Student: What surface does this nanobody cover on its target, a twin-arginine translocation signal domain-containing protein from Myxococcota?

The target sequence is MLAEDPLDGPPVSRRRWLQTGAAILGALTGVGYAGSASAATRVVALGEVASKVRRDERWLERELKKALKAELARIELPKNARDHFVLSVSLTQLFTKQREGRDPKRGEAESTAVISAVLRKAKGGTLHAILRGKATAVDSHVDAREIELSALHGAVHSALRRVPDAIST

The starting nanobody is EVQLVESGGGLVQAGGSLRLSCAASGSISDINLMGWYRQAPGKQRVVVASILSDGDASYSNSVKGRFTISRDNAKNTVYLQMNSLKPEDTAVYYCWLFQFPNRRYWGQGTQVTVSS

This is the structural model for those sequences.
Amino acid sequence: MLAEDPLDGPPVSRRRWLQTGAAILGALTGVGYAGSASAATRVVALGEVASKVRRDERWLERELKKALKAELARIELPKNARDHFVLSVSLTQLFTKQREGRDPKRGEAESTAVISAVLRKAKGGTLHAILRGKATAVDSHVDAREIELSALHGAVHSALRRVPDAIST
Amino acid sequence: EVQLVESGGGLVQAGGSLRLSCAASGSISDINLMGWYRQAPGKQRVVVASILSDGDASYSNSVKGRFTISRDNAKNTVYLQMNSLKPEDTAVYYCWLFQFPNRRYWGQGTQVTVSS
């Protein structure tokens, strides 16, 4: 998000996504993550990725792993780090509810995702930090899996934005 | 920026079939979800079907058993095969996709009209 991270703040309205997203997306979507991902293999490597909820739904773990790889490729990490790290991540909460008793014509859905990211030194496996990511997504008349993926992306962003500071201590 | 190009709409008699296609181009990252919404005259836009990158599909109750969604990941294209069409299926059908980080895109829509 260029001006504001909607996944860490108040839910974005349906009109805002339809009207402003293209301009914001244009500025973000030009970044060459795929072409410049070589740095992601040095300082922080992705370890185990699992869901501790809804374990029969294999897509949750797969989509979590995809989001983690993409976010690690996006964040700027120290080049001359003395230590290398392994980041292991668990989805610990994913709760989706439909709002009732308010205005039924609005048809709002809300999903909250929580992840726990454990950062260990690669040499020796010493626990270095535990980072928690949480996000809530709210929208109207949308695909149920889309709202859950939106919350999942926000939780990943919330946790991983703190990795550079965590490894610098 | 992502562009979505839809095709395959038109006029068909009840009981007939149509196949919609939608190709995504532009700044494509890993697409999480692709699918179709529809909007009938005077009504809200509603979900028809969606599909994850591994082919796991979901359908609204009104189209289960009649519509089939599929995707070609190499072409970033989603398809909707619509069989046993009913007048109630008359709507503008919108392609959409969702990708990291939390980005949703819409096509311009294609008209499907089912006559009795």

Tutor: Mostly a helical face, around W59 to K66 and R145 to H153, plus the stretch from D139 to D143. All structures and binding effects here are computed, not measured. Numbering runs sequentially along each chain, without an antibody scheme.

Student: Each variant builds on the parent, the best design so far. Binder S27 has no steady contact, and S58 grazes target R145. What is the net effect of S27→M/S58→T?

Tutor: A predicted loss. M27 makes no steady contact either, and T58 only brushes D143 and R145. Binder D30 comes off K66, but neither swap clearly explains that.

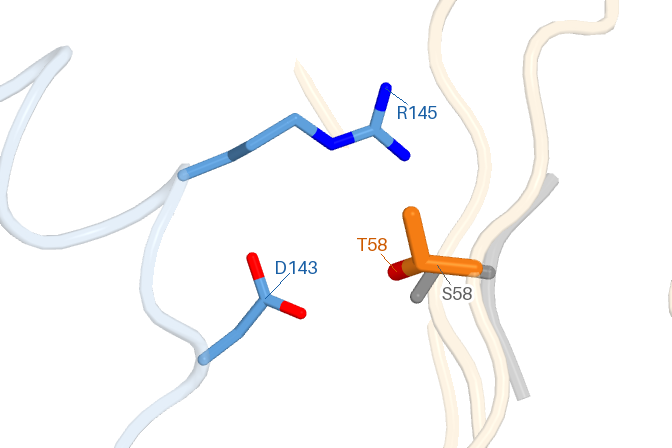
S58→T near target D143 and R145, with the old side chain gray, the new one orange and target residues blue. Dashes in these pictures mark polar contacts in a single prediction; some don't hold up in repeat predictions, and the text doesn't count them.

Student: In CDR2, L52 packs on target W59 and R145, while D54 forms a salt bridge with R62. Is L52→M/D54→G predicted to be the better binder?

Tutor: No, far worse, with no reliable docked arrangement. Glycine cannot pair with arginine, and flexible methionine may fit less snugly than leucine. Either could be responsible.

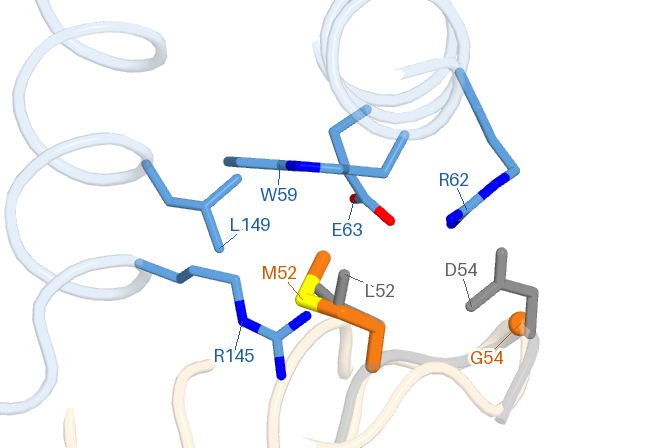
L52→M/D54→G overlaid on the parent's pose, near target W59, R62 and R145.

Student: In CDR3, P101 skims target H153 and Y105 has no lasting contact. Does P101→L/Y105→H improve binding?

Tutor: No, predicted binding worsens. L101 reaches R74 and H157 and H105 stays unengaged, but binder N102 loses its backbone hydrogen bond to H153, and W96 leaves D143. Proline's rigidity may help position the loop.

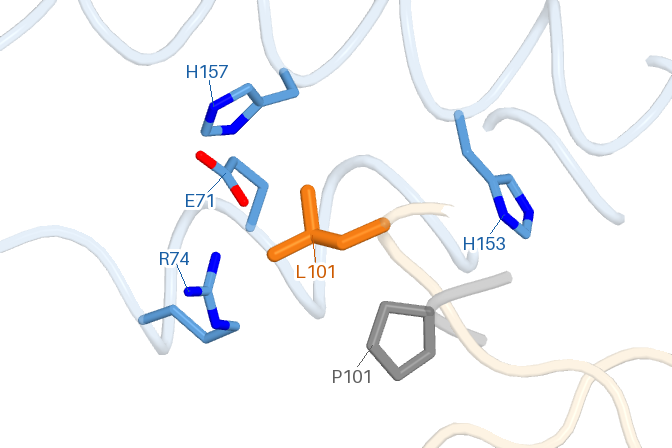
P101→L with target R74, H153 and H157.

Student: Binder S53 lies lightly against target R62, E63 and K66. Might S53→D/Y105→W be expected to bind more poorly?

Tutor: Yes, much more poorly. D53 pairs with K66 but sits near the negative E63, while W105 finds no steady partner. The binder shifts, and repulsion may outweigh the new salt bridge.

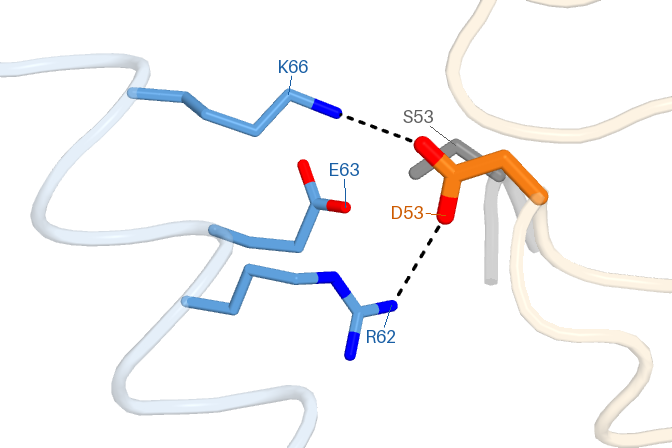
S53→D with target R62, E63 and K66.

Student: In CDR2, D56 holds target R145 by a salt bridge and a backbone hydrogen bond, and S58 grazes it. After D56→M/S58→N, does binding go down?

Tutor: Yes, in the prediction. The backbone bond survives and N58 packs on R145, but the pose moves and the salt bridge is gone. Packing probably cannot replace that charge pairing.

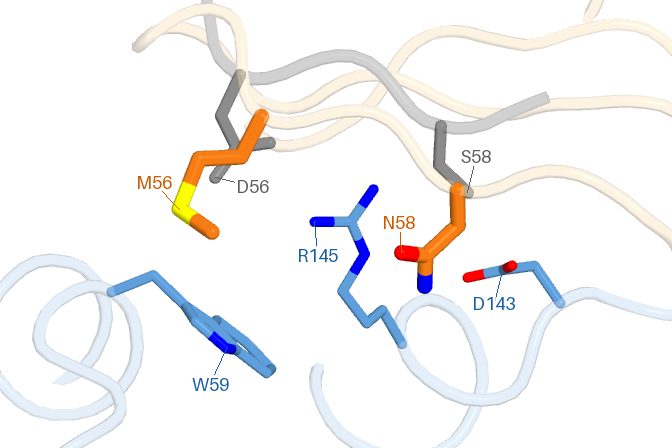
D56→M/S58→N with target W59, D143 and R145.

Student: I31, in CDR1, just reaches target K66, and R103, in CDR3, has no steady contact. With I31→S/R103→N, does the binder hold on any differently?

Tutor: Yes, it is predicted to hold better, and this becomes the parent. S31 hydrogen-bonds to E63 and H153, while N103 stays unengaged. Binder N32 gives up its bond to E63, but P101 gains a backbone bond to H153. A small hydroxyl plausibly suits this polar spot better than isoleucine, though neither swap is isolated.

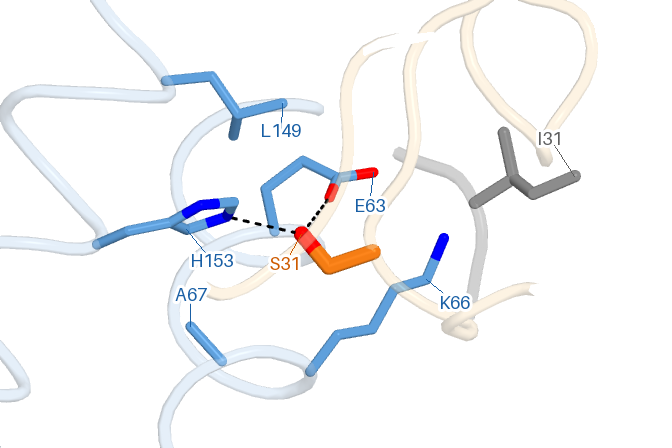
I31→S near target E63, K66 and H153, with the old binder overlaid on the new pose.

Student: Binder F100 now packs on target A67, A70, E71, R74 and H153, while S58 still grazes R145. What is the net effect of S58→D/F100→P?

Tutor: A large predicted loss. P100 settles on L149 and H153 in a shifted pose, and binder S50 loses its backbone bond to R145. D58 forms no salt bridge. The two swaps' effects cannot be separated.

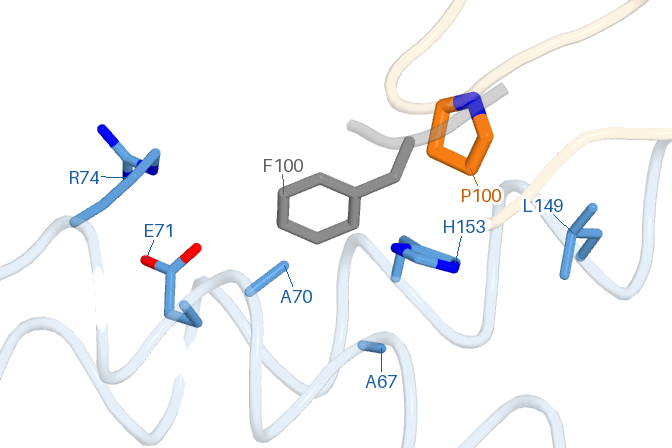
F100→P with target A67, A70, L149 and H153.

Student: D30, in CDR1, brushes target K66, and F98, in CDR3, packs on E146, L149 and S150. Is D30→N/F98→I predicted to be better?

Tutor: No, far worse. N30 still only brushes K66, and I98 keeps just E146. Binder F100 abandons A67 and A70 for F98's former partners, suggesting that isoleucine leaves a gap the ring used to fill.

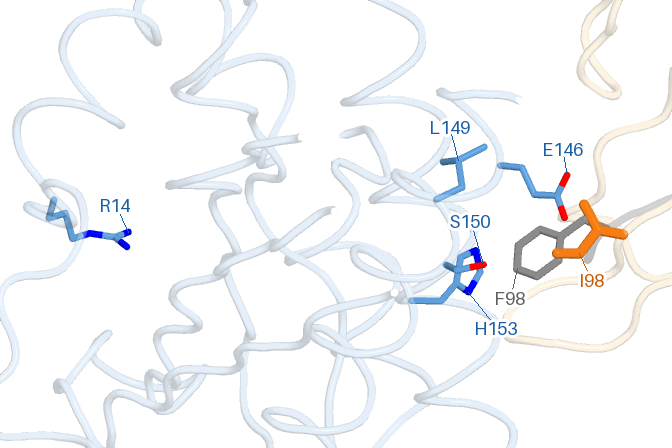
F98→I with target E146, L149 and S150.

Student: Binder N32 skims target E63, and F100 lies across the patch from A67 to R74, plus H153. Does N32→I/F100→G improve binding?

Tutor: No, the modelled binding is much worse. I32 has no steady contact, G100 scarcely meets H153, and binder S31 loses both hydrogen bonds. Glycine removes packing and probably loosens the loop.

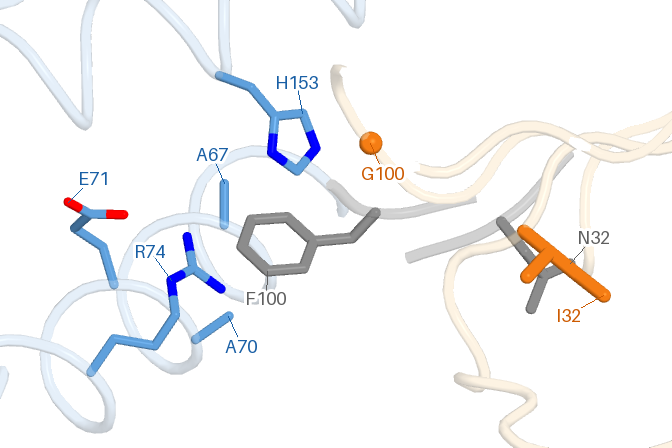
N32→I/F100→G with target A67, A70, R74 and H153.

Student: Binder D56 now pairs with target R62 and R145, and R104, in CDR3, with D139 and E146. Might D56→I/R104→G be expected to bind more poorly?

Tutor: Yes, far more poorly, and no trustworthy pose emerges. Neither new residue is charged, so the likely cause is losing salt bridges from both loops at once.

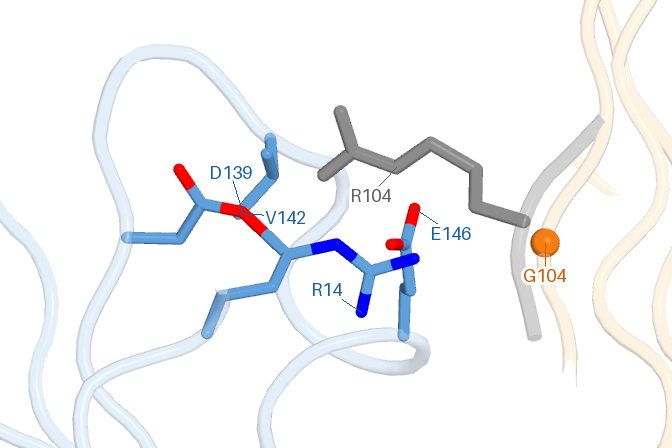
R104→G overlaid on the parent's pose, near target D139, V142 and E146.

Student: Binder D54 pairs with target R62, and F100 rests on the patch around A70. After D54→K/F100→Y, does binding go down?

Tutor: Yes, steeply in the prediction, without a dependable pose. Lysine would put a positive charge beside R62, a plausible cause, although tyrosine's extra hydroxyl could also interfere.

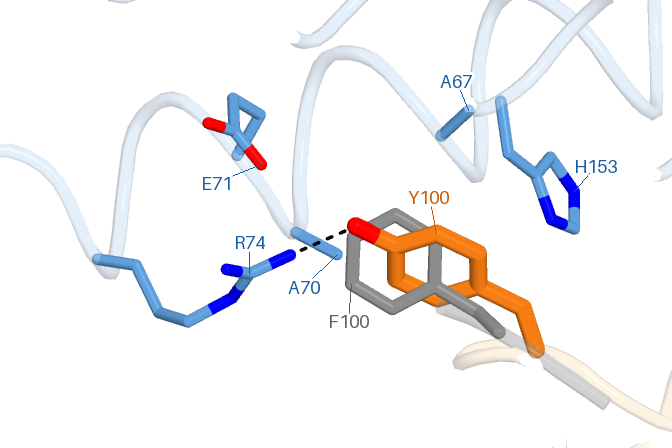
F100→Y with target A67, A70, E71 and R74.

Student: Take S58, grazing target R145, and R104, bridging D139 and E146. With S58→N/R104→S, does the hold change?

Tutor: Yes, it is predicted to weaken greatly, with no convincing pose. The earlier variant containing N58 still docks, whereas both lacking R104 do not. That points toward the arginine, whose reach and charge suit those acids.

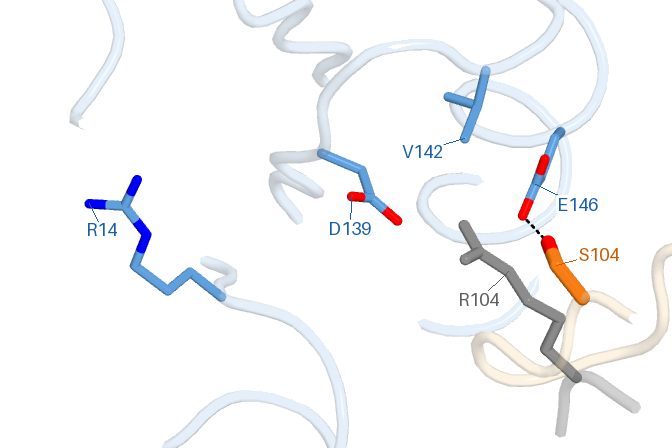
R104→S with target D139, V142 and E146.

Student: Binder P101 has its backbone bond to target H153, while N102 packs on W17 and hydrogen-bonds to S150. What is the net effect of P101→N/N102→M?

Tutor: A large computed loss. The pose shifts and those bonds vanish, leaving N101 brushing R74 and H153, and M102 brushing S150. Losing proline's stiffness again may unsettle the loop, and methionine lacks asparagine's hydrogen-bonding amide.

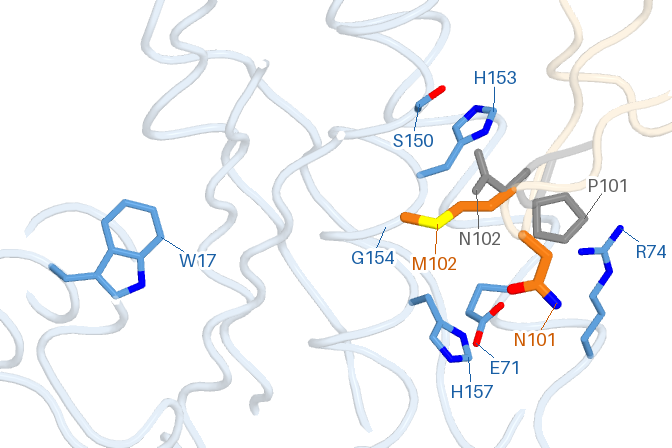
P101→N/N102→M with target W17, S150 and H153.

Student: Return to D54, paired with target R62, and F98, on E146, L149 and S150. Is D54→S/F98→Y predicted to be better?

Tutor: No, far worse. Y98 gains hydrogen bonds to S150 and H153 but leaves E146. S54 cannot keep the salt bridge, and binder D56 loses its own with R145. The new bonds apparently do not compensate.

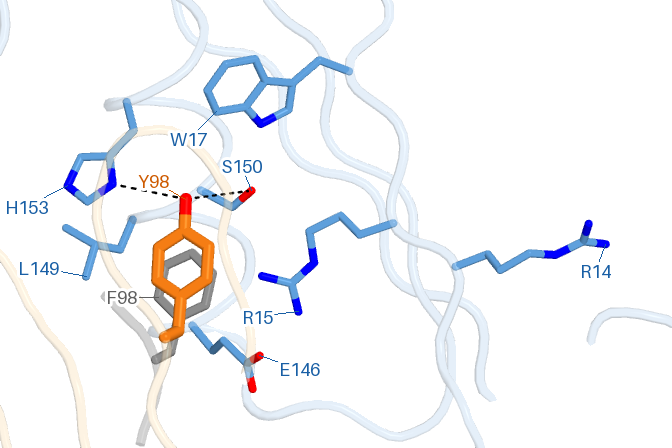
F98→Y with target E146, L149, S150 and H153.

Student: Does D54→S/N103→Q improve binding? It alters that same partner of target R62, plus a binder residue without steady contact.

Tutor: No, predicted binding is much worse. S54 only skims R62, E63 and K66, and binder F100 slips off A67 and A70 as the pose moves. Since Q103 is also unengaged, the missing negative charge is the likelier cause, consistent with every swap at 54.

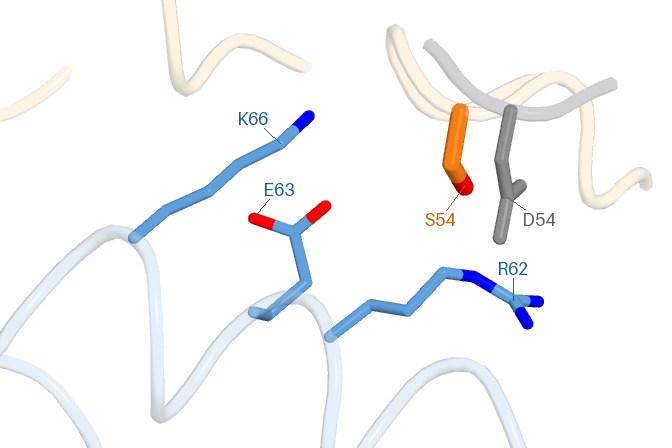
D54→S with target R62, E63 and K66.

Student: W96, at the base of CDR3, packs on target D143 and E146 and hydrogen-bonds to E146. F100 covers the patch around A70. Might W96→N/F100→P be expected to bind more poorly?

Tutor: No, it should bind better, and it becomes the parent. N96 hardly meets E146, and P100 packs on L149 and H153. The binder shifts, bringing L33 onto D143 and forming backbone bonds from D30 to K66 and P101 to S150. P100 also appears in the poor variant with D58, so context matters. Perhaps removing the bulky tryptophan lets the stiffened loop settle.

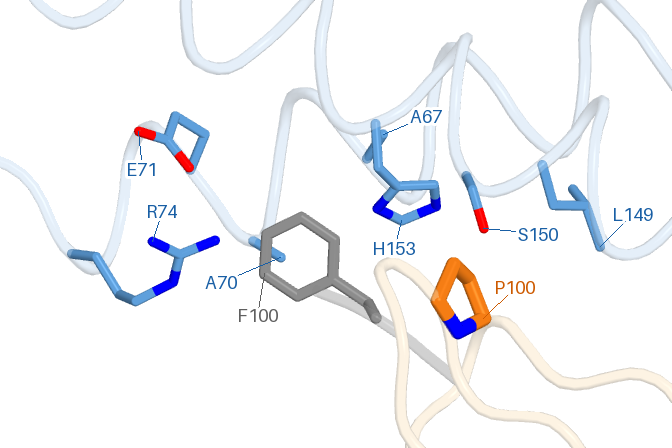
F100→P with target A70, L149, S150 and H153.

Student: Which design is best overall?

Tutor: This one, carrying I31→S/W96→N/F100→P/R103→N. It is predicted to bind far better than the start, with a confidently modelled interface.

Its sequence is EVQLVESGGGLVQAGGSLRLSCAASGSISDSNLMGWYRQAPGKQRVVVASILSDGDASYSNSVKGRFTISRDNAKNTVYLQMNSLKPEDTAVYYCNLFQPPNNRYWGQGTQVTVSS

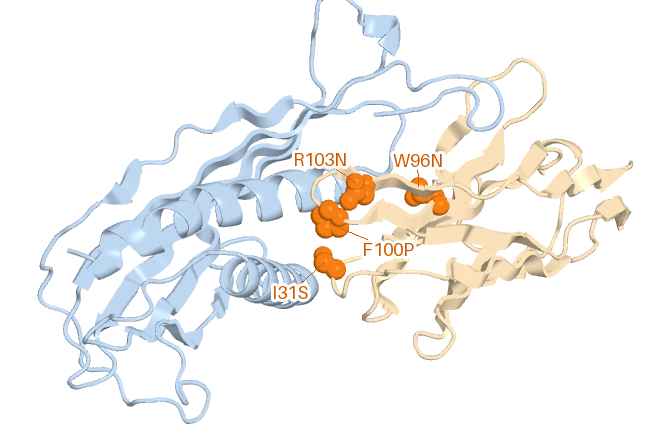
The final complex, with the target pale blue, the binder pale orange and side chains changed from the start as orange spheres.

Student: What does this target want from a binder?

Tutor: The predictions favor matched charges: binder D54 facing R62, D56 facing R145, and R104 facing D139 and E146. They favor a small hydroxyl at 31 for E63 and H153, phenylalanine at 98 over E146 and L149, and proline at 101. Proline at 100 is favored only alongside N96.

Binder L33 and L52 pack around R145, while S50 and framework Y37, Q44 and V47 hold the H141 to D143 loop, though of these only L52 is varied.

Because the swaps come in pairs, individual credit is inferred. Still, the predictions argue against removing those charges, placing an acid beside E63, putting glycine at 100, or accepting a new contact that costs established ones.